# Editing a minibinder against CcmA

The target was cell shape determination protein CcmA from Bdellovibrionota.

Target sequence: MKEHREQMKDKTFSFIGKGSVISGKFMLQGTTHLASHLEGELVMSDDSKITIEPEGSFEGRLECRDIDIFGKFDGNLISSGTVLIHSSAQVYGDIEASHLVVKPGASVNIEGRTLH

Starting binder sequence: MELEQLSLDDGEYTQQIRFENEEGIFLIRQRPIEIKEDKDGEKEVGIVEIYALYKDGRPKYVVKEVDFTINDDSILDIAKKILEQ

A model of the two together, with the target as the first chain:
């Protein structure tokens, strides 16, 4: 019985470009770049990485492994890996992560917790 | 002394992080980074304010000016280093 997929074959890529406002519940895999506004619930796969581009934003509940935030985040973020908040970012809400990295210069108002 | 009451008095912070781990509860604030001219060029400088309440009940409060031109560390790591001084 196989308990996992071959990760090297899952080169799934998603790009949500400028000019969109998308609402709902989403499940995405692989590498995702968000360059527009997405709101609602987003659950990423266990081996995922999501990047919120400088022009992108997310509002709501986001569950992922790794995330790079250059744009805006507002809500609940649950990361099983690293949350990297870049200097350009604007981030509000609650964050639980294995590693939380907050670069100087970011606009941040959060409650943070380390997962174990 | 309640950490949450400290967050509303000033309004000049670009970063406010309430961080909880096994060592305690920390309120870390960074004021807006300012560009200051020096004989070596422009520097990016910011005030970091840290209030810590350790699990043993010990409080600590530190305010320090940080040169971010050469320091690209996480604010959380910077705060830890300041608290250990």
């Amino acid at each position: 019985m196989k308990e996992h997929r071959e990760q090297m074959k899952d080169k799934t890529f998603s790009f949500i470009g400028k000019g969109s406002v998308i609402s709902g519940k989403f499940m995405l895999q692989g590498t995702t770049h968000l360059a527009s506004h997405l709101e609602g619930e987003l659950v990423m796969s266990d081996d995922s990485k999501i990047t919120i581009e400088p022009e992108g934003s997310f509002e709501g509940r986001l569950e992922c492994r790794d995330i790079d935030i250059f744009g805006k985040f507002d809500g609940n973020l649950i990361s099983s890996g690293t949350v990297l908040i870049h200097s350009s970012a604007q981030v509000y809400g609650d964050i639980e992560a294995s590693h939380l990295v907050v670069k100087p210069g970011a606009s941040v108002n959060i409650e943070g917790r380390t997962l174990h | 002394m309640e950490l949450e009451q400290l967050s509303l008095d000033d309004g000049e912070y670009t970063q406010q992080i309430r961080f909880e781990n096994e060592e305690g509860i920390f309120l870390i604030r960074q004021r807006p980074i300012e560009i200051k001219e020096d004989k070596d060029g422009e520097k990016e400088v910011g005030i970091v304010e840290i209030y810590a309440l350790y699990k043993d009940g010990r409080p600590k409060y530190v305010v320090k000016e940080v040169d971010f031109t050469i320091n690209d560390d996480s604010i959380l790591d910077i705060a830890k280093k300041i608290l250990e001084q």

Every structure and binding effect described here was predicted by computation rather than measured.

## The first strand and the second helix

The first variant made the edits E20P+I75Q in the starting design, the initial incumbent. Binder Glu20, in the first strand, had formed a backbone hydrogen bond with target Gly112. Binder Ile75, in the second helix, had done the same with target Val102 while resting against Pro104. Predicted affinity fell sharply, and no reliable bound arrangement emerged. Proline lacks an amide hydrogen and may have disrupted strand pairing, though its effect could not be separated from that of the polar glutamine.

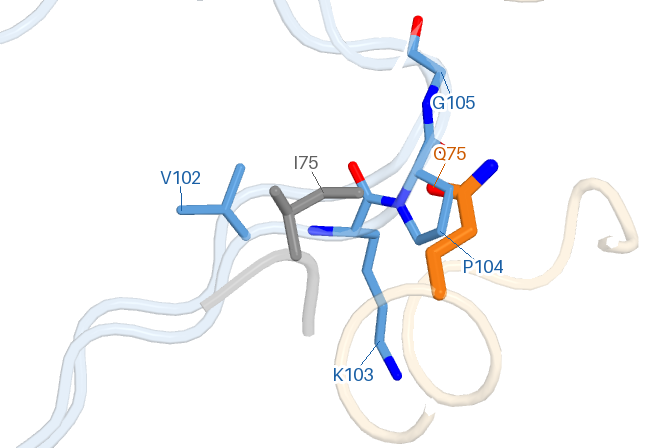
I75Q, overlaid on the earlier design's pose near target Val102 and Pro104, with the old side chain gray, the new one orange and target residues blue. In every panel, a dashed line is a polar contact in that particular model; only those that persist from model to model count as bonds in the text.

R18A+F19T+S74N came next. Binder Arg18 had paired with the backbone of target Ile110 and Gly112 and lain against Glu111, while binder Phe19 had covered target Gly112. Binder Ser74, in a loop, had touched target Val101 and bonded to the backbone of Val102. Modelled binding deteriorated greatly, leaving the binder's placement uncertain. Shrinking adjacent strand side chains may have removed too much packing, but no single edit could be blamed.

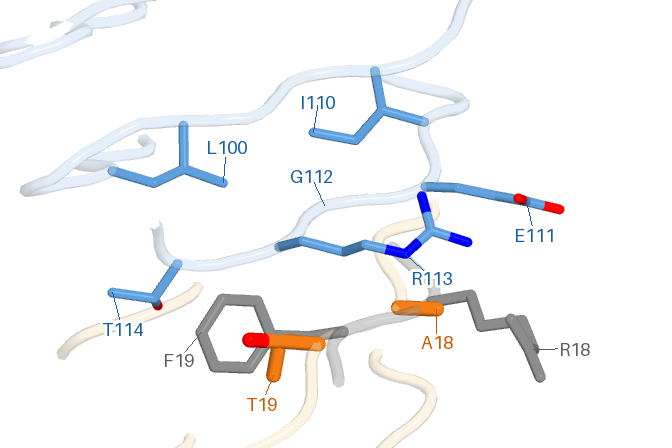
R18A+F19T, overlaid on the earlier design's pose beside target Leu100 and Ile110 through Thr114.

L76Y replaced a leucine in the binder's second helix that had rested on target Leu100. This variant was expected to bind far more weakly than the incumbent, and it yielded no convincing complex. The aliphatic contact perhaps had little tolerance for a bulky ring bearing a polar group.

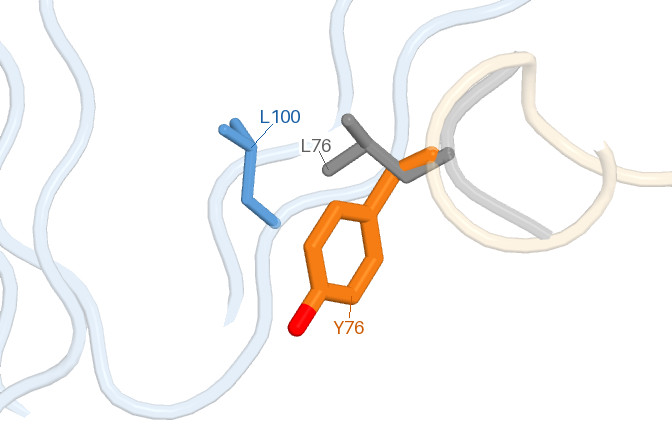
L76Y beside target Leu100.

R18K+P59K altered binder Arg18, which lay against target Glu111, and binder Pro59, a fifth-strand residue without lasting target contact. With these swapped in, the design ended up a stronger binder by prediction and became the incumbent. Binder Lys18 kept arginine's contacts and positive charge, a reasonable match for a glutamate neighbor, while Lys59 formed no steady contact. Binder Ile75 shifted its packing from target Pro104 to Val102. These small differences did not reveal which edit helped.

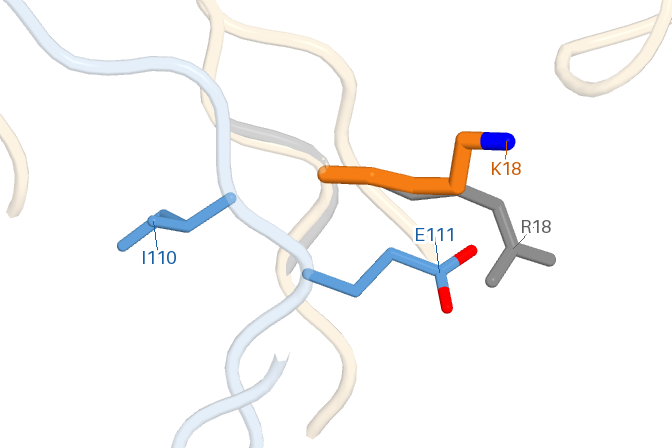
R18K beside target Ile110 and Glu111.

## The paired strands and the target's loop

Q15K changed a first-strand glutamine that had touched target Val108 and hydrogen-bonded to the backbone of Lys103 and Ala106 in the target's loop. The variant's computed grip was much looser than before. Yet the lysine retained those contacts, added packing on target Val102 and Pro104, and bonded to the Pro104 backbone. Placing a charge among nonpolar side chains may have cost more than the extra contacts returned.

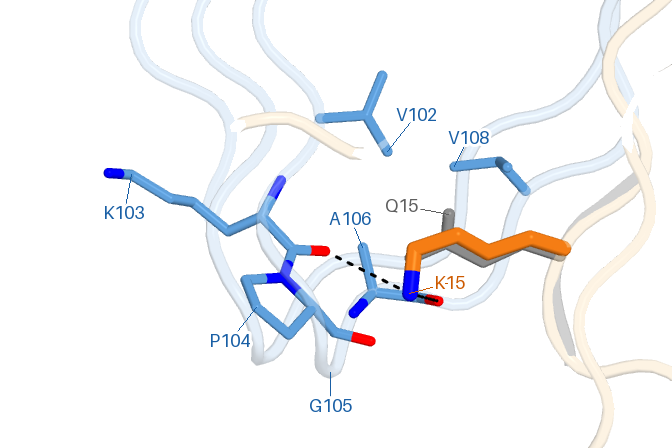
Q15K among target Val102 through Ala106 and Val108.

E20A+F68L edited binder Glu20, the backbone partner of target Gly112, and binder Phe68, a loop residue lying on target Pro104. Set against the incumbent, its predicted binding was inferior. Both contacts survived, and binder Phe19 even gained one with target Arg113. Leucine may have covered the proline less well than an aromatic ring did, but neither edit was tested alone.

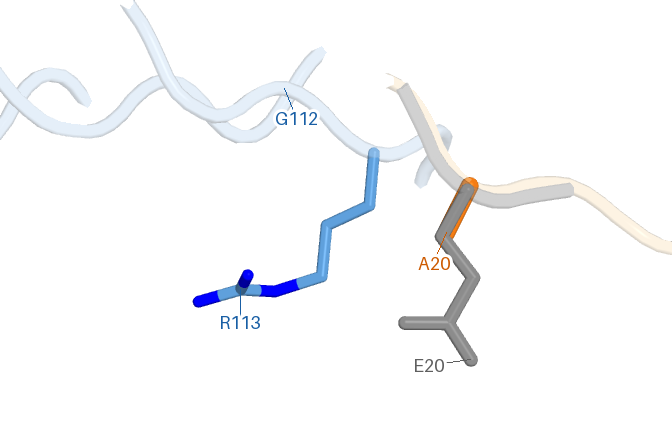
E20A beside target Gly112 and Arg113.

K18H+E20K+I33W changed binder Lys18 and Glu20, which ran along target Ile110 through Gly112, and binder Ile33, a loop residue touching target Pro104. Modelled affinity fell relative to the incumbent. Histidine preserved the old contacts, the new lysine added a backbone bond to target Thr114, and tryptophan also reached target Gly105. Binder Gln16 gained a hydrogen bond to target Asn109. The contacts did not explain the decline, although histidine, being mostly neutral, may have complemented target Glu111 less well.

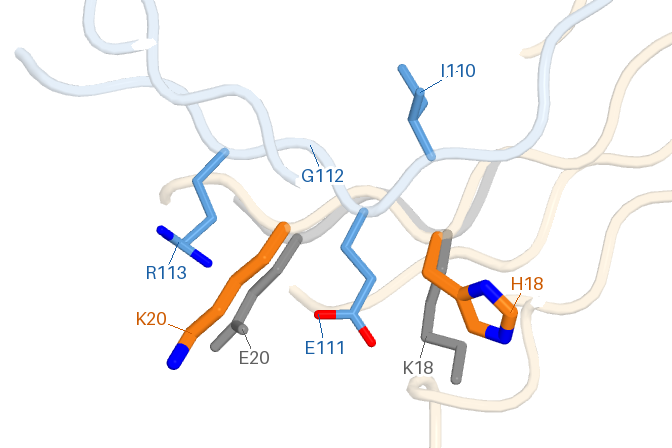
K18H+E20K along target Ile110 through Arg113.

I17K replaced a first-strand isoleucine nestled against target Val102, Val108 and Ile110. Predicted binding deteriorated severely, and the binder could no longer be placed with confidence. Those target side chains formed a hydrophobic patch, where a lysine would probably have had to shed water with no opposite charge to compensate.

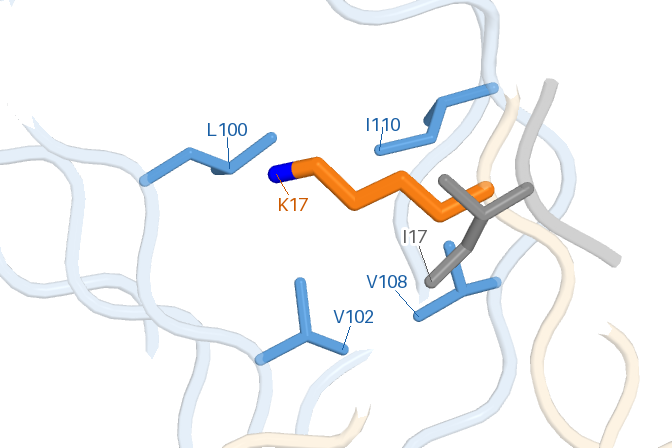
I17K, overlaid on the earlier design's pose among target Leu100, Val102, Val108 and Ile110.

Q16I edited the neighboring binder residue, whose backbone had paired with target Val108 and Ile110. The variant was expected to bind more strongly than the incumbent and took its place. Binder Ile16 kept the pairing and added packing against target Asn109. That contact, along with isoleucine's preference for strand geometry, plausibly steadied the junction between the proteins.

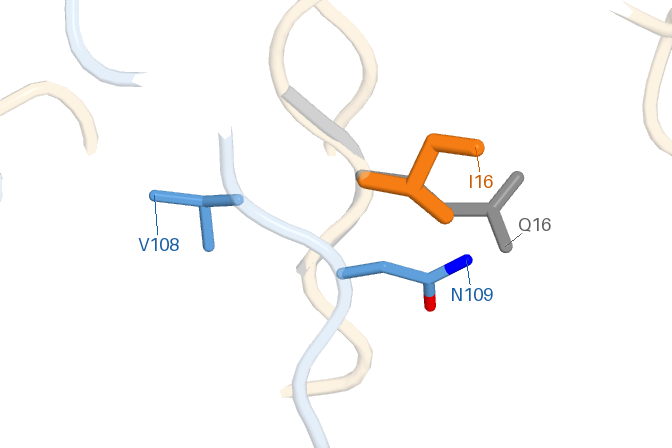
Q16I beside target Val108 and Asn109.

## The first helix and the middle of the first strand

E4K reversed a charge in the binder's first helix, where Glu4 had made no persistent contact with the target. With lysine swapped in, the design was predicted to bind much like the incumbent, which stayed. Binder Lys4 found no steady partner either, suggesting that the sign of the charge here mattered little.

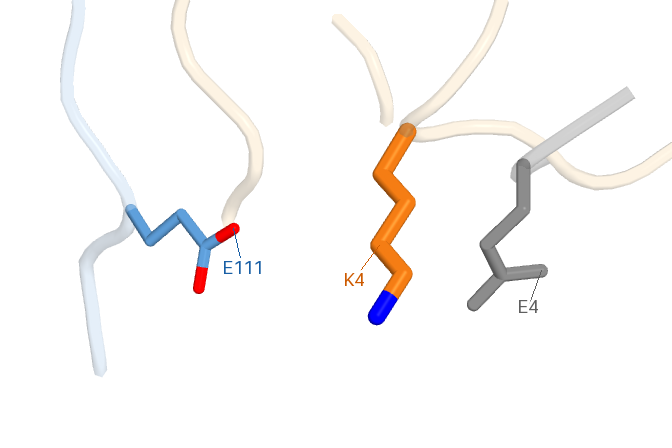
E4K shown with target Glu111.

Q15N shortened the binder side chain that had reached the backbone of target Lys103 and Ala106 and touched Val108. The modelled grip became far looser. Asparagine still touched target Val108, but its hydrogen bonds now went to the backbone of Pro104, Ala106 and Val108. Binder Gln30 gained a bond to the backbone of target Pro104, and binder Ile75 settled against target Lys103 and Pro104. The shorter amide may have demanded a less favorable fit around the loop. As with lysine here, additional contacts were a poor guide to the outcome.

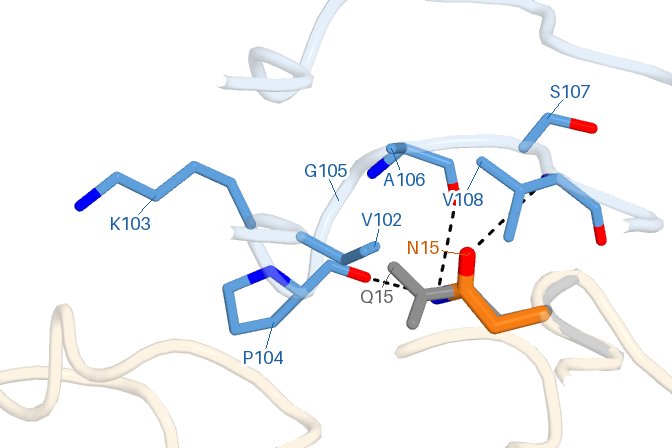
Q15N beside target Val102 through Val108.

I17T returned to the binder isoleucine facing target Val102, Val108 and Ile110. Compared with the incumbent, its computed binding was markedly inferior, and no trustworthy complex appeared. Threonine shares isoleucine's branching near the backbone but is smaller and polar. Together with I17K, this suggested that the patch needed hydrophobic bulk, and that a strand-friendly shape alone was insufficient.

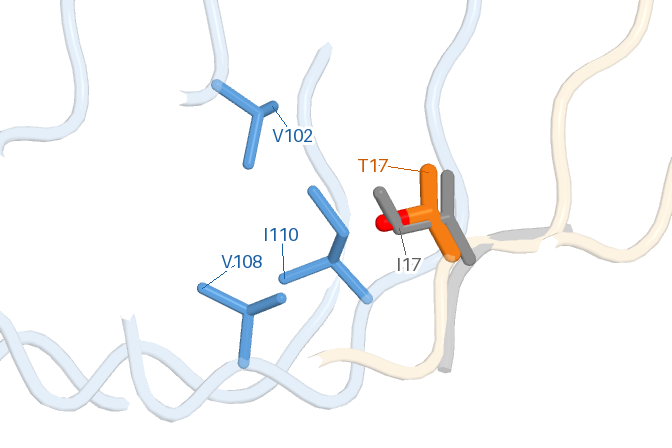
I17T facing target Val102, Val108 and Ile110.

I16L+L76H changed binder Ile16, which had paired with the target strand and touched its Asn109, and binder Leu76, the partner of target Leu100. Predicted affinity fell steeply, with no dependable bound position. The earlier L76Y result cast suspicion on histidine, another ring with polar character, but leucine's weaker strand preference could also have contributed.

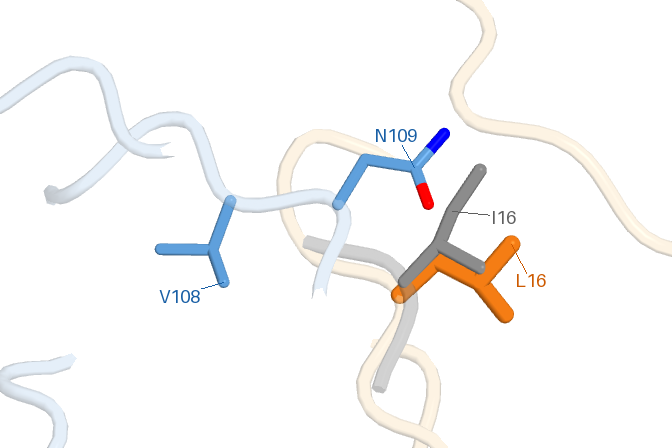
I16L beside target Val108 and Asn109.

## The first strand and the loop before the second helix

F19Y+N71D+D72N combined strand and loop edits. In the incumbent, binder Phe19 lay against target Leu100, Gly112 and Thr114. Binder Asn71 only grazed target Pro104, and binder Asp72 made a backbone hydrogen bond to target Lys103. Modelled binding improved, making this the new incumbent. Binder Tyr19 packed against target Leu100 and Thr114 and hydrogen-bonded to the latter. In the binder's loop, Asp71 had no lasting target contact and Asn72 kept the backbone bond. Tyrosine's pairing of a ring with a hydroxyl plausibly suited this partly polar surface, although the loop edits may have shared the credit.

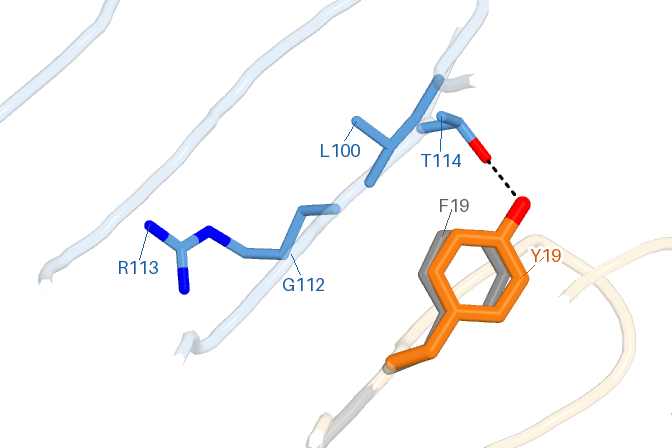
F19Y near target Leu100, Gly112 and Thr114.

K18L removed a binder lysine that paired with target Ile110 and Gly112 and, by this stage, formed a salt bridge with Glu111 as well as lying against it. The variant was expected to bind much more weakly than the incumbent, and its position on the target was unresolved. Leucine could offer no charge to the glutamate, which suggested that this site favored a long, basic side chain.

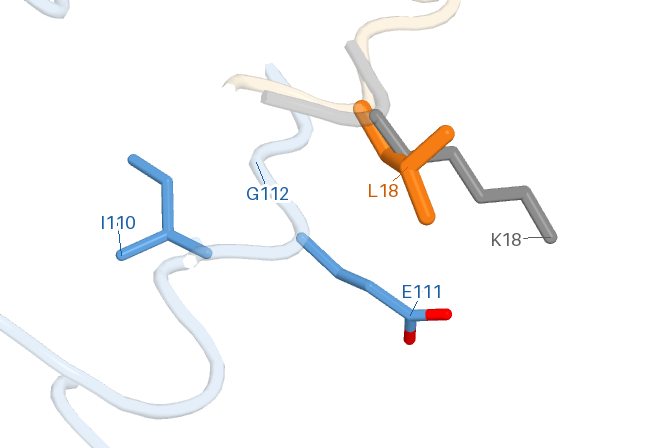
K18L, overlaid on the earlier design's pose beside target Ile110, Glu111 and Gly112.

Y19A+F68M replaced the binder's aromatic Tyr19, on target Leu100 and Thr114, and the binder's Phe68, on target Pro104. The predicted grip was far looser than before. Alanine merely brushed target Gly112, whereas methionine kept the proline contact. Binder Lys18 lost its salt bridge, and binder Gln15 gained packing on target Ala106. Losing the tyrosine seemed the likelier cause, but a cost from methionine could not be excluded.

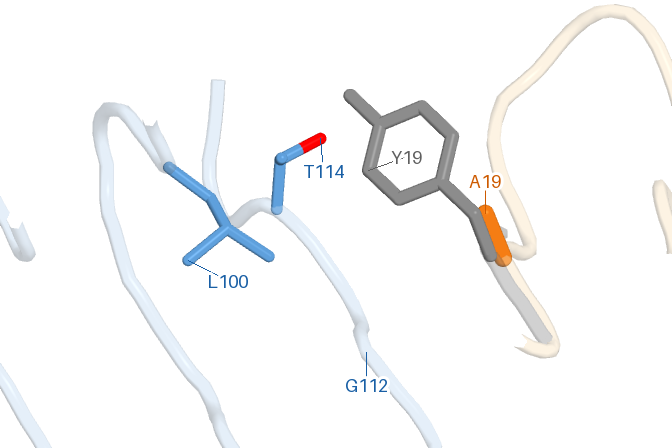
Y19A near target Leu100, Gly112 and Thr114.

E20L changed a binder glutamate whose backbone now paired with target Gly112 and Thr114. The computed grip was not appreciably tighter or looser, so the incumbent stayed. Leucine preserved the pairing and added packing against target Glu111 and Arg113, apparently gaining little from a nonpolar contact with these charged residues.

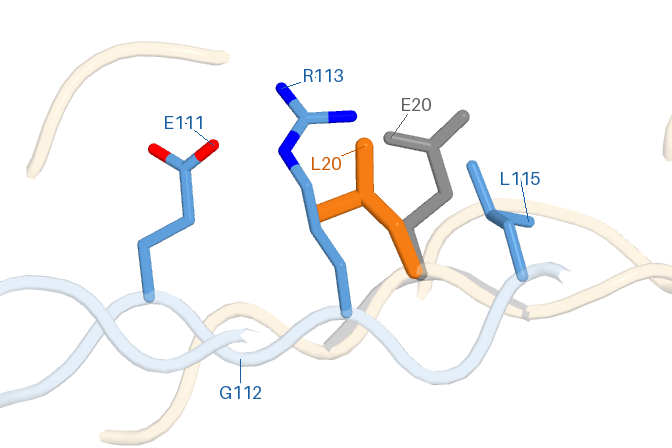
E20L beside target Glu111, Gly112, Arg113 and Leu115.

E20T put a small, polar side chain on that same backbone partner of target Gly112 and Thr114. Set against the incumbent, its predicted binding was practically indistinguishable, and the edit was not kept. The backbone bonds again persisted, supporting the idea that this position contributed mainly through its main chain.

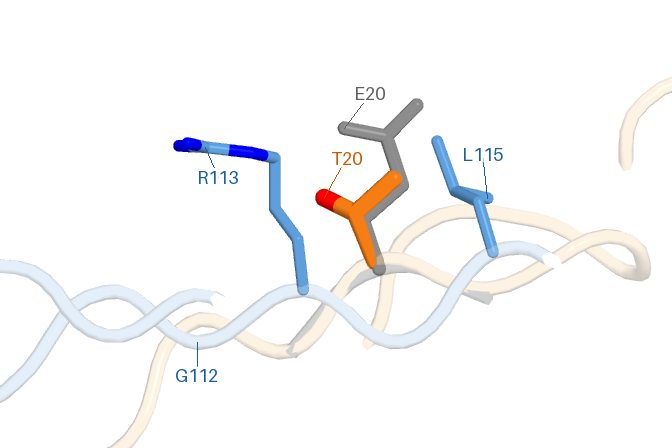
E20T beside target Gly112, Arg113 and Leu115.

Q15I+I16N changed binder Gln15, bonded to target Lys103 and Ala106 and touching Val108, and binder Ile16, which rested on target Asn109. Modelled affinity stayed about level, and the incumbent remained. Binder Ile15 gave up the loop hydrogen bonds and packed against target Pro104 and Val108, while binder Asn16 retained its predecessor's contacts. Binder Glu20 gained packing on target Arg113, and binder Lys18 lost its salt bridge. Nonpolar packing may have substituted for the lost bonds, though the two edits could also have offset each other.

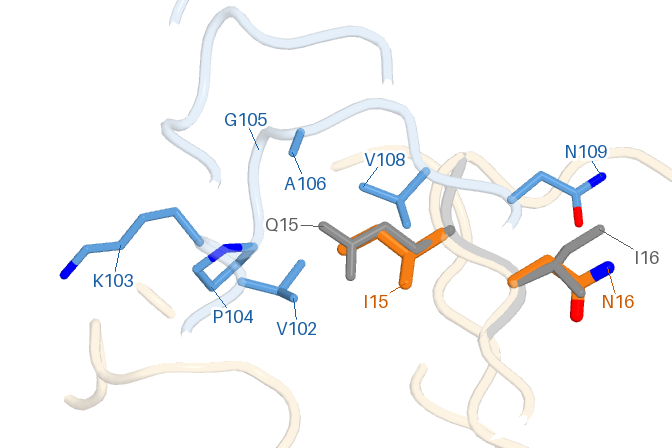
Q15I+I16N near target Val102 through Ala106, Val108 and Asn109.

## The whole interface

The best design carried Q16I+R18K+F19Y+P59K+N71D+D72N. It was predicted to bind far better than the starting design, through a confidently modelled interface.

Final binder sequence: MELEQLSLDDGEYTQIIKYENEEGIFLIRQRPIEIKEDKDGEKEVGIVEIYALYKDGRKKYVVKEVDFTIDNDSILDIAKKILEQ

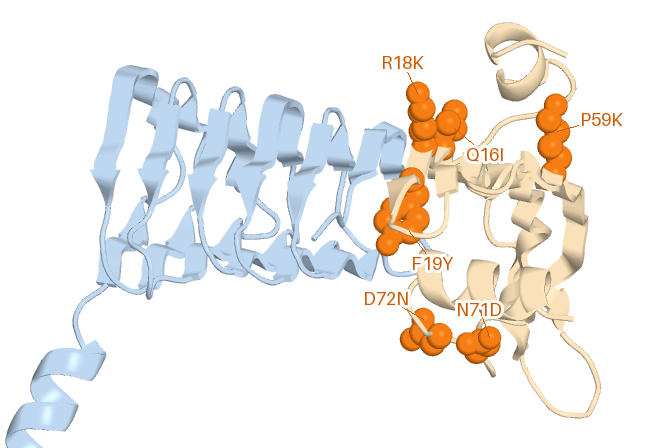
The final complex, with the target pale blue, the binder pale orange and side chains that differ from the start as orange spheres.

The predictions favored a binder strand whose positions 14, 16, 18 and 20 paired with the target backbone from Val108 to Thr114. Along it, they favored hydrophobic Ile17 against target Val102, Val108 and Ile110, and a basic residue at position 18 beside target Glu111, although the salt bridge itself did not appear essential. Position 19 seemed best served by an aromatic ring, with tyrosine also bonding to target Thr114. Isoleucine outperformed glutamine at position 16. Glutamine suited position 15, where isoleucine was also tolerated in the company of binder Asn16.

Beside the strand, the favored design placed binder Ile33 and Phe68 on target Pro104, and binder Leu76 on target Leu100. Binder Asn72, Ser74 and Ile75 supplied hydrogen bonds to the target's Val102 and Lys103 segment.

The predictions argued against lysine or asparagine at binder position 15, polar or charged residues at 17, leucine at 18 and tyrosine at 76. Position 20 accepted leucine or threonine without benefit. Proline at 20, small residues at 19, replacements for Phe68 and histidine at 76 were also disfavored, though only in combination with other edits.